# Side-chain replacements in a minibinder against a phage tail protein

The target was a phage tail protein, or possibly one domain of it.

Target sequence: MAVKIEGMAALQANIQKLANQVAPKAAAKAINKVARSAIKNGTKNVSKEIHVPAKLIRKRTRLSQKATANRPVAKIRVDRRNLPLIRLLENPRRTMRASKGQIRIGKYQIQRGFIQTLANGRKHVMQRQGKERYSIDVVKIPLSRPLTTAFHNELKDYSSQIKVELTRELSDILKK

Starting binder sequence: QPHPADEGLSPDEQPRRRLARLAAQDERDLANEAEFLRRGSRTDPEARRELPVLVITPGINPGEPEMEEE

A model of the two together, with the target as the first chain:
């Protein structure tokens, strides 16, 4: 399901008006700065909220289309698929602790967790989901809600953010 | 078991079948991650919109439960 950002049509109209009055290159730069800042801040905020290294969260975002002078629109794509818990161990400084009845990685404690190698050779943290022995699943960290909320919050005021950045770009140009 | 496909399987076959399904899902997730990192989709319907920001829900999100909530 695609998520639409409120106010997109209004932003595009406002950007078009400003671009017609100022250098189109400055408008594109401002839009892209706001988009990149949203990725940086959104990544950092999700990383702190769910205790996942920012590098892993950053891999879930792309600036898939840059704004240009001729098309003053940027696009951010976000991959909200859940993250297998085992991925936290890709950082070689992070360790897994196993004790009776649970596995701990970072801030995550998995009751009745265990390590299982799947048929494709990859290891995962697994957990039984019920009383049946074969009711096991790969343990994953939910990403959909944290990513959606973080980018909504970062971009709810993008019109104002773009105006600020555009003013800076134009001020720099005029001082030359 | 909600799925009839597992009905009637021996106790040894049910775990093997579950692990095979999980491995297949893991492979699909890896392929989807690689494609996401390489390029934007040219067949993505949202790519035709003139939007300043686009958040795309992957079409193959797993329907299975995540980690338990507190």
């Amino acid at each position: 399901m695609a998520v639409k950002i409120e106010g997109m049509a209004a932003l595009q109209a406002n950007i078009q008006k400003l671009a017609n009055q100022v250098a189109p290159k400055a408008a594109a730069k401002a839009i892209n700065k706001v988009a990149r800042s949203a990725i940086k801040n959104g990544t950092k905020n999700v990383s702190k909220e769910i205790h996942v290294p920012a590098k892993l969260i950053r891999k879930r975002t792309r600036l898939s289309q840059k704004a240009t002078a001729n098309r003053p629109v940027a696009k951010i794509r976000v991959d909200r698929r859940n993250l297998p818990l085992i991925r936290l161990l890709e950082n070689p400084r992070r360790t897994m602790r196993a004790s009776k009845g649970q596995i701990r990685i970072g801030k995550y404690q998995i009751q009745r967790g265990f390590i299982q190698t799947l048929a494709n050779g990859r290891k995962h943290v697994m957990q039984r989901q019920g009383k049946e022995r074969y009711s096991i699943d790969v343990v994953k960290i939910p990403l959909s809600r944290p990513l959606t909320t973080a980018f909504h919050n970062e971009l709810k005021d993008y019109s104002s953010q773009i105006k600020v950045e555009l003013t800076r770009e134009l001020s720099d140009i005029l001082k030359k | 078991q909600p799925h009839p496909a597992d009905e009637g399987l021996s106790p040894d076959e049910q775990p093997r079948r579950r692990l095979a399904r999980l491995a297949a899902q893991d492979e699909r997730d890896l392929a989807n991650e690689a494609e996401f990192l390489r390029r934007g989709s040219r067949t993505d319907p949202e790519a035709r919109r003139e939007l300043p920001v686009l958040v795309i829900t992957p079409g193959i999100n797993p329907g299975e439960p995540e980690m338990e909530e507190e």

Every structure and every effect on binding described here was computed by a predictive model, and none was measured.

## 1. Design I56L

I56L, in the binder's strand, left predicted binding about the same and was not kept. Ile56 had made no consistent contact with the target, and its isomer leucine only grazed target Ile76. The binder shifted and brought its Asn32 against target Arg81, with no evident benefit.

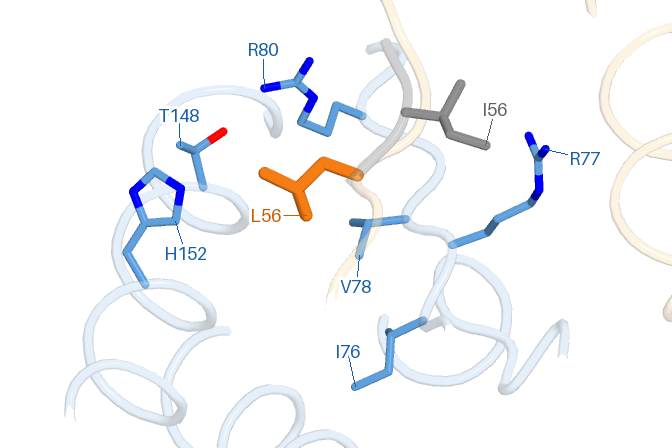
I56L, with the old side chain in gray, the new one in orange, and target residues including Ile76, Arg77 and Val78 in blue. Dashes in these pictures mark polar contacts in a single prediction; the text follows the consensus of the predictions, so the two can differ.

## 2. Design D26V

The replacement D26V, in the binder's first helix, was predicted to impair binding and was dropped. Asp26 had formed hydrogen bonds to target Asn120 and His124 and a salt bridge with target Arg122. A valine side chain can do neither, which may explain the loss. The variant could not be placed reliably on the target, so its own contacts were unknown.

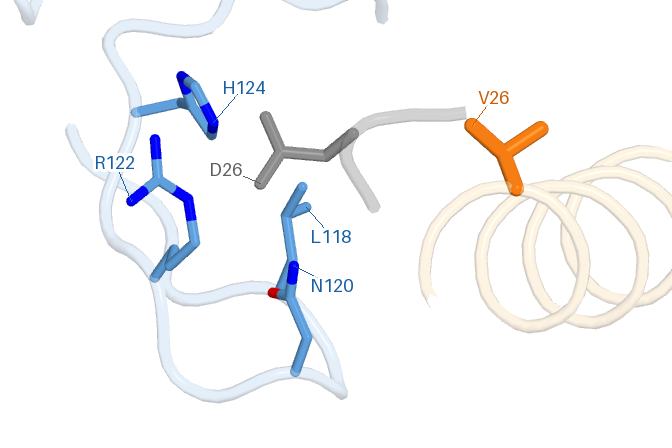
D26V laid onto the parent's pose, beside target Leu118, Asn120, Arg122 and His124.

## 3. Design E46W

With E46W in the second helix, the design matched the parent sequence in silico, and the parent stood. Neither glutamate nor tryptophan held a contact with the target, so the large ring added no lasting interface. The pose moved, and binder Asn32 again met target Arg81.

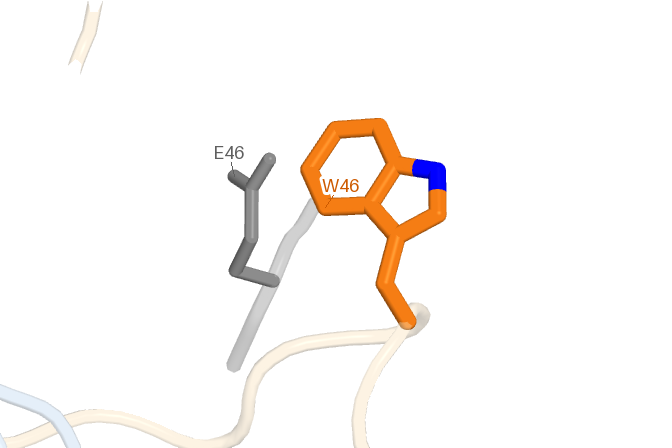
E46W, with the old binder laid onto the new pose and no target residue near enough to draw.

## 4. Design P52M

P52M, in the strand, produced a large predicted gain, and this design became the parent sequence. Pro52 had lacked any stable contact. Met52 made a backbone-to-backbone hydrogen bond with target Val78 and nestled against target Val78, Arg80 and Thr148. Proline has no amide hydrogen to donate to a neighboring strand, so methionine probably helped both by allowing strand pairing and by supplying a flexible nonpolar side chain.

The binder also resettled. Its Leu22 reached target Ile136, its Asn32 met target Arg81, and its Arg49 backbone bonded to target Arg80. In exchange, binder Asp29 lost a backbone hydrogen bond to target Arg81, and binder Leu37 parted from target Lys59.

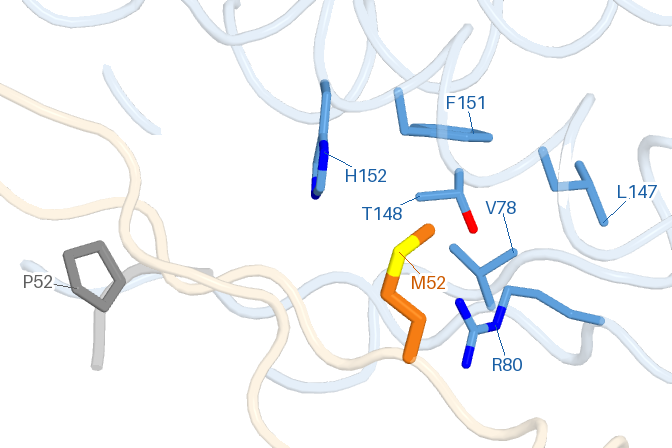
P52M, with the old binder laid onto the new pose, among target residues including Val78, Arg80, Thr148 and Phe151.

## 5. Design L51Q

At the adjacent strand position, L51Q was predicted to be neutral and was not carried forward. Leu51 had rested against target Arg77, and glutamine kept that contact while adding a hydrogen bond. Binder Val53 also reached this arginine. However, binder Arg49 and Glu50 lost contacts with target Arg80, as did binder Asn32 with target Arg81, so the changes may have canceled out.

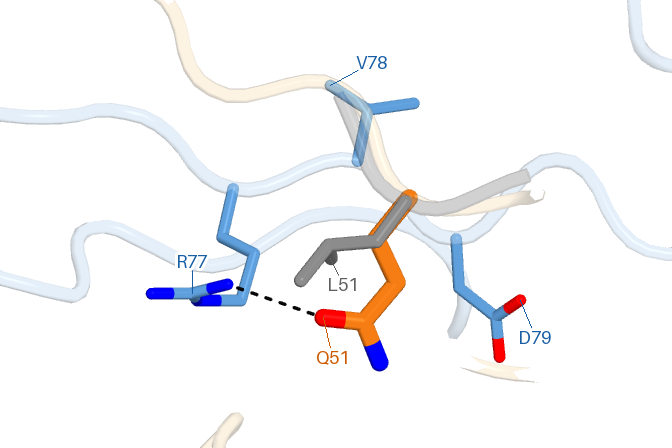
L51Q beside target Arg77, Val78 and Asp79.

## 6. Design D26E

The design carrying D26E, in the first helix, underperformed the parent sequence in silico and was set aside. Glutamate preserved the salt bridge with target Arg122 and the hydrogen bond to target His124, but not the bond to target Asn120. Binder Leu22 also left target Leu118, although binder Arg18 gained a bond to the backbone of target Tyr134. Taken with D26V, this suggested that the site needed aspartate's short reach as well as its charge.

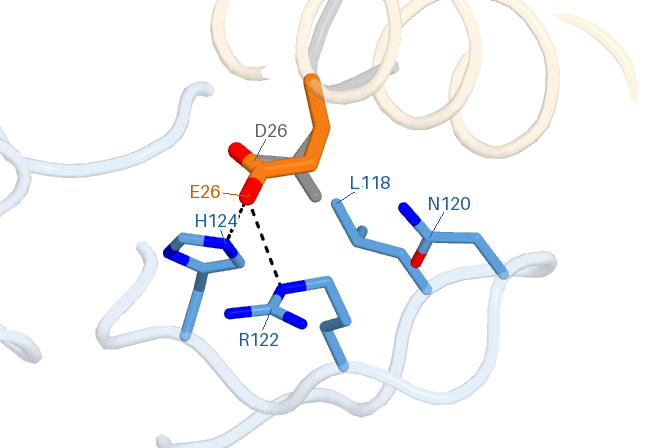
D26E among target Leu118, Asn120, Arg122 and His124.

## 7. Design P15Y

P15Y, early in the first helix, was predicted to strengthen binding and joined P52M in the parent sequence. Pro15 had leaned on target Tyr134. Tyrosine instead lay against target Arg133 and Ile136 and formed a hydrogen bond to target Gln116. Nearby, binder Asp12 gained a salt bridge with target Arg133, and binder Leu19 met target Gln116. A broad ring tipped with a hydroxyl plausibly suited this mixed polar and nonpolar patch, and removing proline may also have helped the helix.

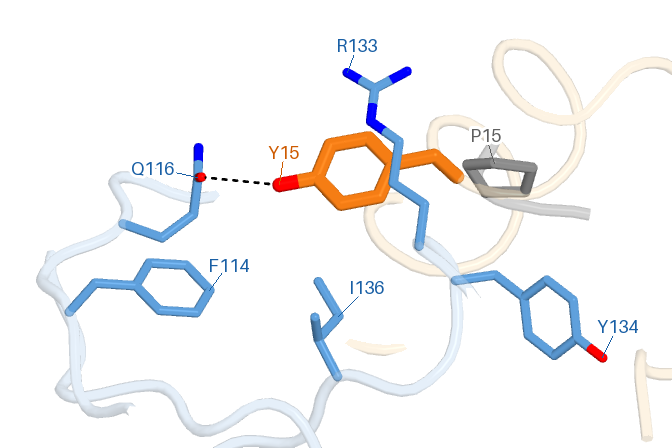
P15Y with target Phe114, Gln116, Arg133, Tyr134 and Ile136.

## 8. Design N32V

N32V, farther along the first helix, gave a predicted loss, so asparagine stayed. Both side chains lay against target Arg81, and the contacts did not explain the difference. One possibility is that a polar amide suited the charged neighbor better than valine, whose branched shape also fits helices poorly.

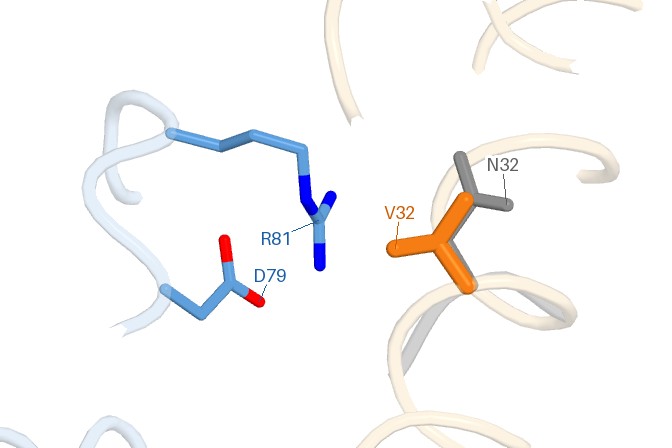
N32V beside target Asp79 and Arg81.

## 9. Design E64S

In the binder's C-terminal loop, E64S made no appreciable difference in silico and was not adopted. Glu64 had only brushed target Lys156, and serine came just as lightly against target Tyr158. With no salt bridge to lose, the charge appeared dispensable.

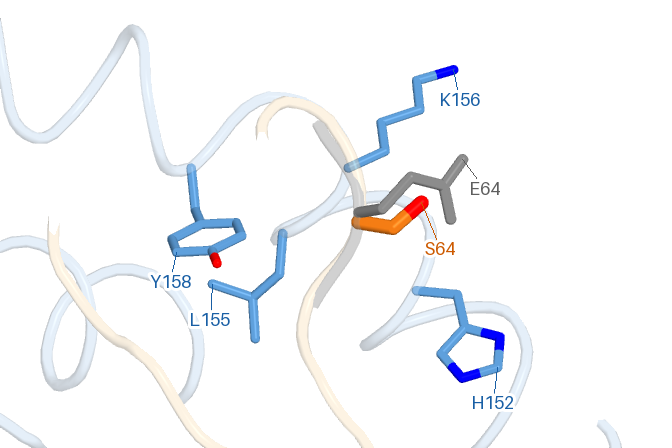
E64S near target His152, Leu155, Lys156 and Tyr158.

## 10. Design P2V

The replacement P2V, in the N-terminal loop, was predicted neither to improve nor to impair binding, and proline remained. Both residues sat against target Tyr134, and valine added a hydrogen bond to it through the binder's backbone. A bond so near a chain end, where water competes readily, may have been worth little.

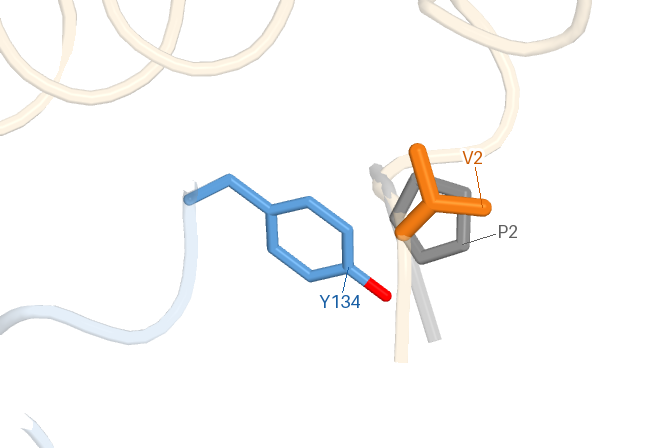
P2V beside target Tyr134.

## 11. Design G40Y

G40Y, in the loop between the helices, was predicted to weaken binding and was discarded. The backbone of Gly40 had formed a hydrogen bond to target Arg77, whereas tyrosine found no lasting partner. Glycine can adopt backbone angles that are costly for other residues, and the loop may have needed that freedom to make the bond.

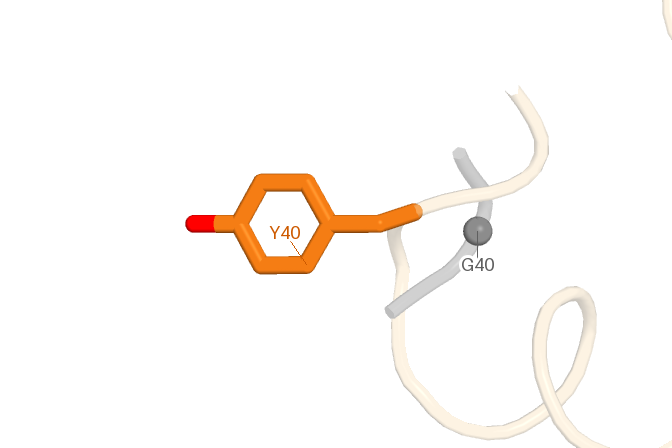
G40Y, with the old binder laid onto the new pose and no target residue within drawing range.

## 12. Design E50D

With E50D in the second helix, predicted binding held level, and the parent sequence was unchanged. Aspartate kept the backbone hydrogen bonds to target Arg80 and stayed against target Arg80 and Arg81. The shorter side chain lost glutamate's salt bridge with that Arg80 and its hydrogen bond to target Ser144, while binder Pro58 left target Pro72. New backbone bonds from binder Asp29, Arg38 and Ile60 to target Arg81, Arg62 and Tyr158, respectively, may have compensated.

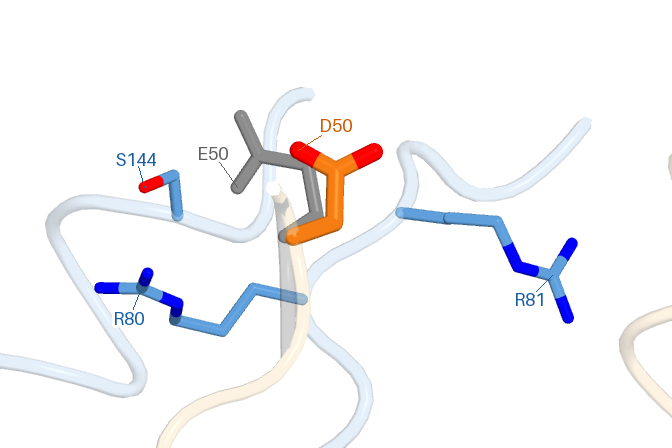
E50D with target Arg80, Arg81 and Ser144.

## 13. Design P62G

P62G, in the C-terminal loop, brought neither a predicted gain nor a loss and was not kept. Proline had skimmed target Lys156 and Ser159, and glycine skimmed only the serine. Trading rigidity for flexibility seemed to matter little where contact was so faint.

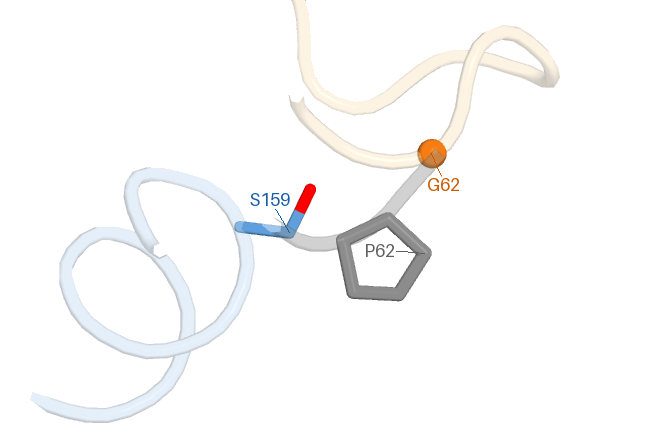
P62G near target Ser159.

## 14. Design R42F

The design with R42F, in the loop between the helices, outperformed the parent sequence in silico and took its place. Arg42 had made only glancing contact with target Arg77, while phenylalanine settled against target Asp79 and Arg81. An aromatic ring can lie along an arginine side chain, and removing a positive charge near this arginine-rich surface may have eased repulsion.

Elsewhere, binder Glu33 gained a salt bridge with target Lys59, and the backbone of binder Arg38 bonded to target Arg62. Binder Val53 took over from Leu51 against target Arg77.

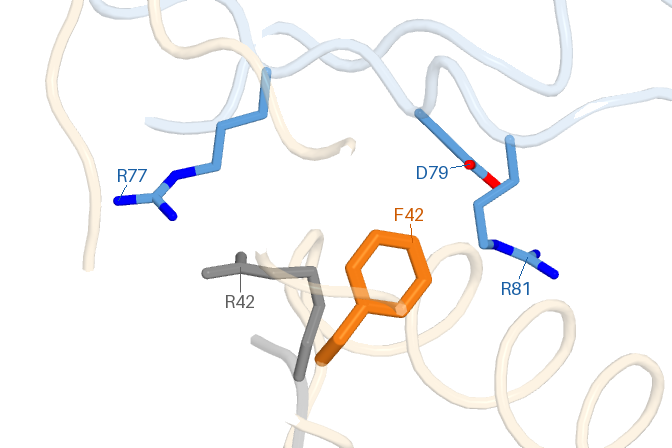
R42F beside target Arg77, Asp79 and Arg81.

## 15. Design V53Y

V53Y, in the strand, left computed binding essentially unaltered, so valine stayed. Val53 had touched both target Lys75 and Arg77, but the larger tyrosine touched only the arginine. Binder Val55 and Pro58 lost their respective contacts with target Lys75 and Pro72, while the backbone of binder Asn61 gained a hydrogen bond to target Tyr158.

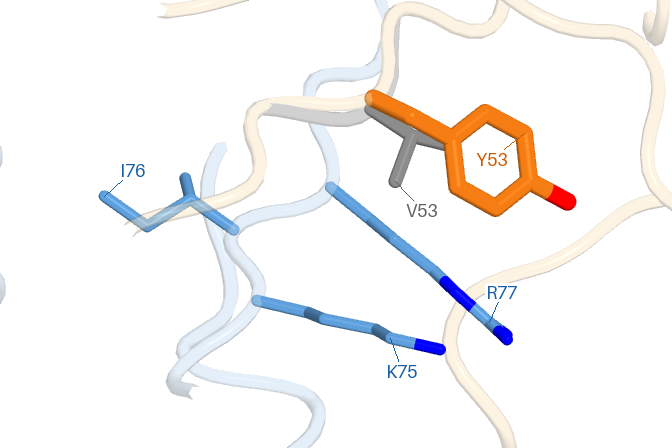
V53Y alongside target Lys75, Ile76 and Arg77.

## 16. Design G63I

The C-terminal loop replacement G63I performed on a par with the parent sequence in silico and was not adopted. Glycine had hovered at the edge of target Leu155, Lys156, Tyr158 and Ser159. Isoleucine made firmer contact with the leucine and tyrosine, and binder Thr57 reached target Val73. The contacts did not reveal why this extra packing brought no advantage.

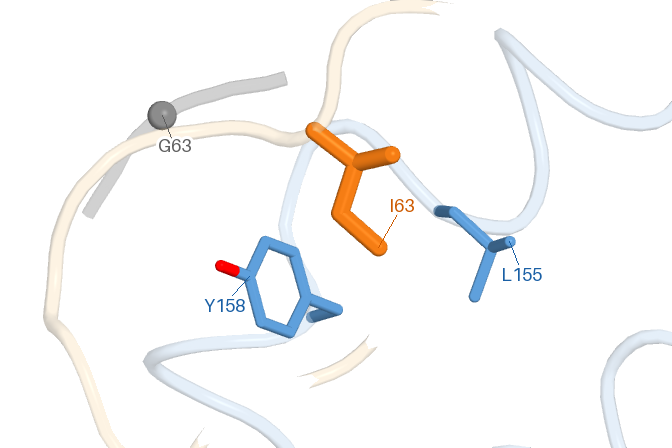
G63I, with the old binder laid onto the new pose, beside target Leu155 and Tyr158.

## 17. Design P65E

P65E, in the same loop, had no clear effect on predicted binding and was not carried forward. Pro65 had lain against target Leu155 and Tyr158, whereas glutamate made no persistent contact. Since neither adding packing with G63I nor removing it here changed the outcome, this stretch probably contributed little.

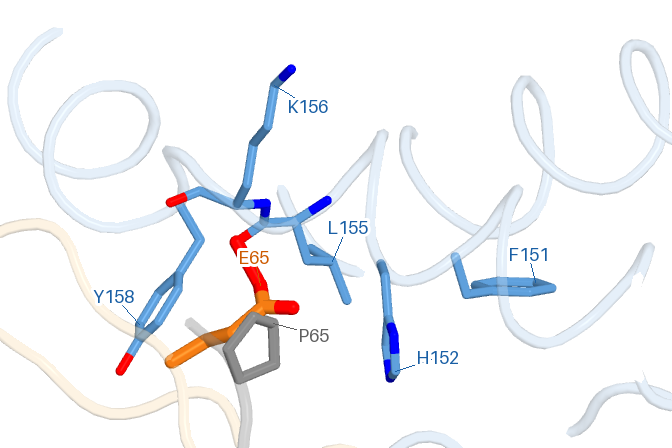
P65E near target Phe151, His152, Leu155, Lys156 and Tyr158.

## The best design

The best design overall was P15Y+R42F+P52M. It far outperformed the starting sequence in silico, and its interface was predicted with confidence.

Final binder sequence: QPHPADEGLSPDEQYRRRLARLAAQDERDLANEAEFLRRGSFTDPEARRELMVLVITPGINPGEPEMEEE

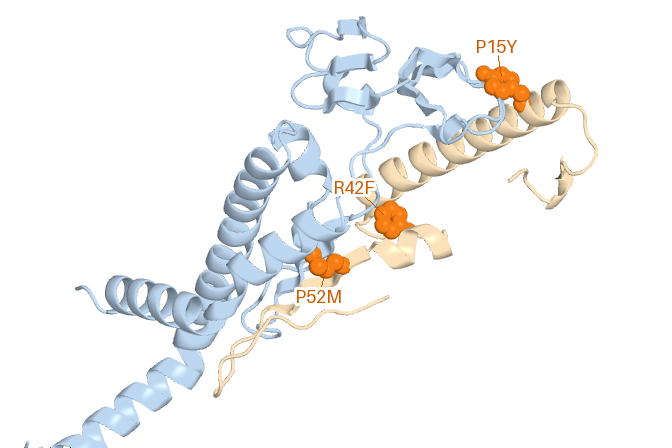
The whole final complex, with the target in pale blue, the binder in pale orange, and the side chains that differ from the start as orange spheres.

## What the predictions favored against this target

The predictions favored a binder strand paired with the target's strand, with backbone hydrogen bonds joining binder Met52, Leu54 and Ile56 to target Val78, Ile76 and Ala74. These nonpolar side chains also reached helical target residues, including Phe151, Leu155 and Tyr158. Methionine in place of proline at position 52 gave the largest predicted gain.

Around the target's basic residues, the favored binder combined acids with aromatic rings. Binder Asp26 engaged target Asn120, Arg122 and His124, and binder Asp12, Asp29, Glu33, Glu50 and Glu70 formed further salt bridges. Tyrosine was preferred at binder position 15, against target Arg133 and Ile136, and phenylalanine at 42, against target Asp79 and Arg81. Binder Phe36 covered a broad patch around target Arg62 and Arg77, although it was never varied.

The predictions argued against valine or glutamate at binder position 26, valine at 32 and tyrosine in place of Gly40. Replacements at binder positions 2, 46 and 62 to 65 were tolerated but offered no predicted gain, even when they added a contact.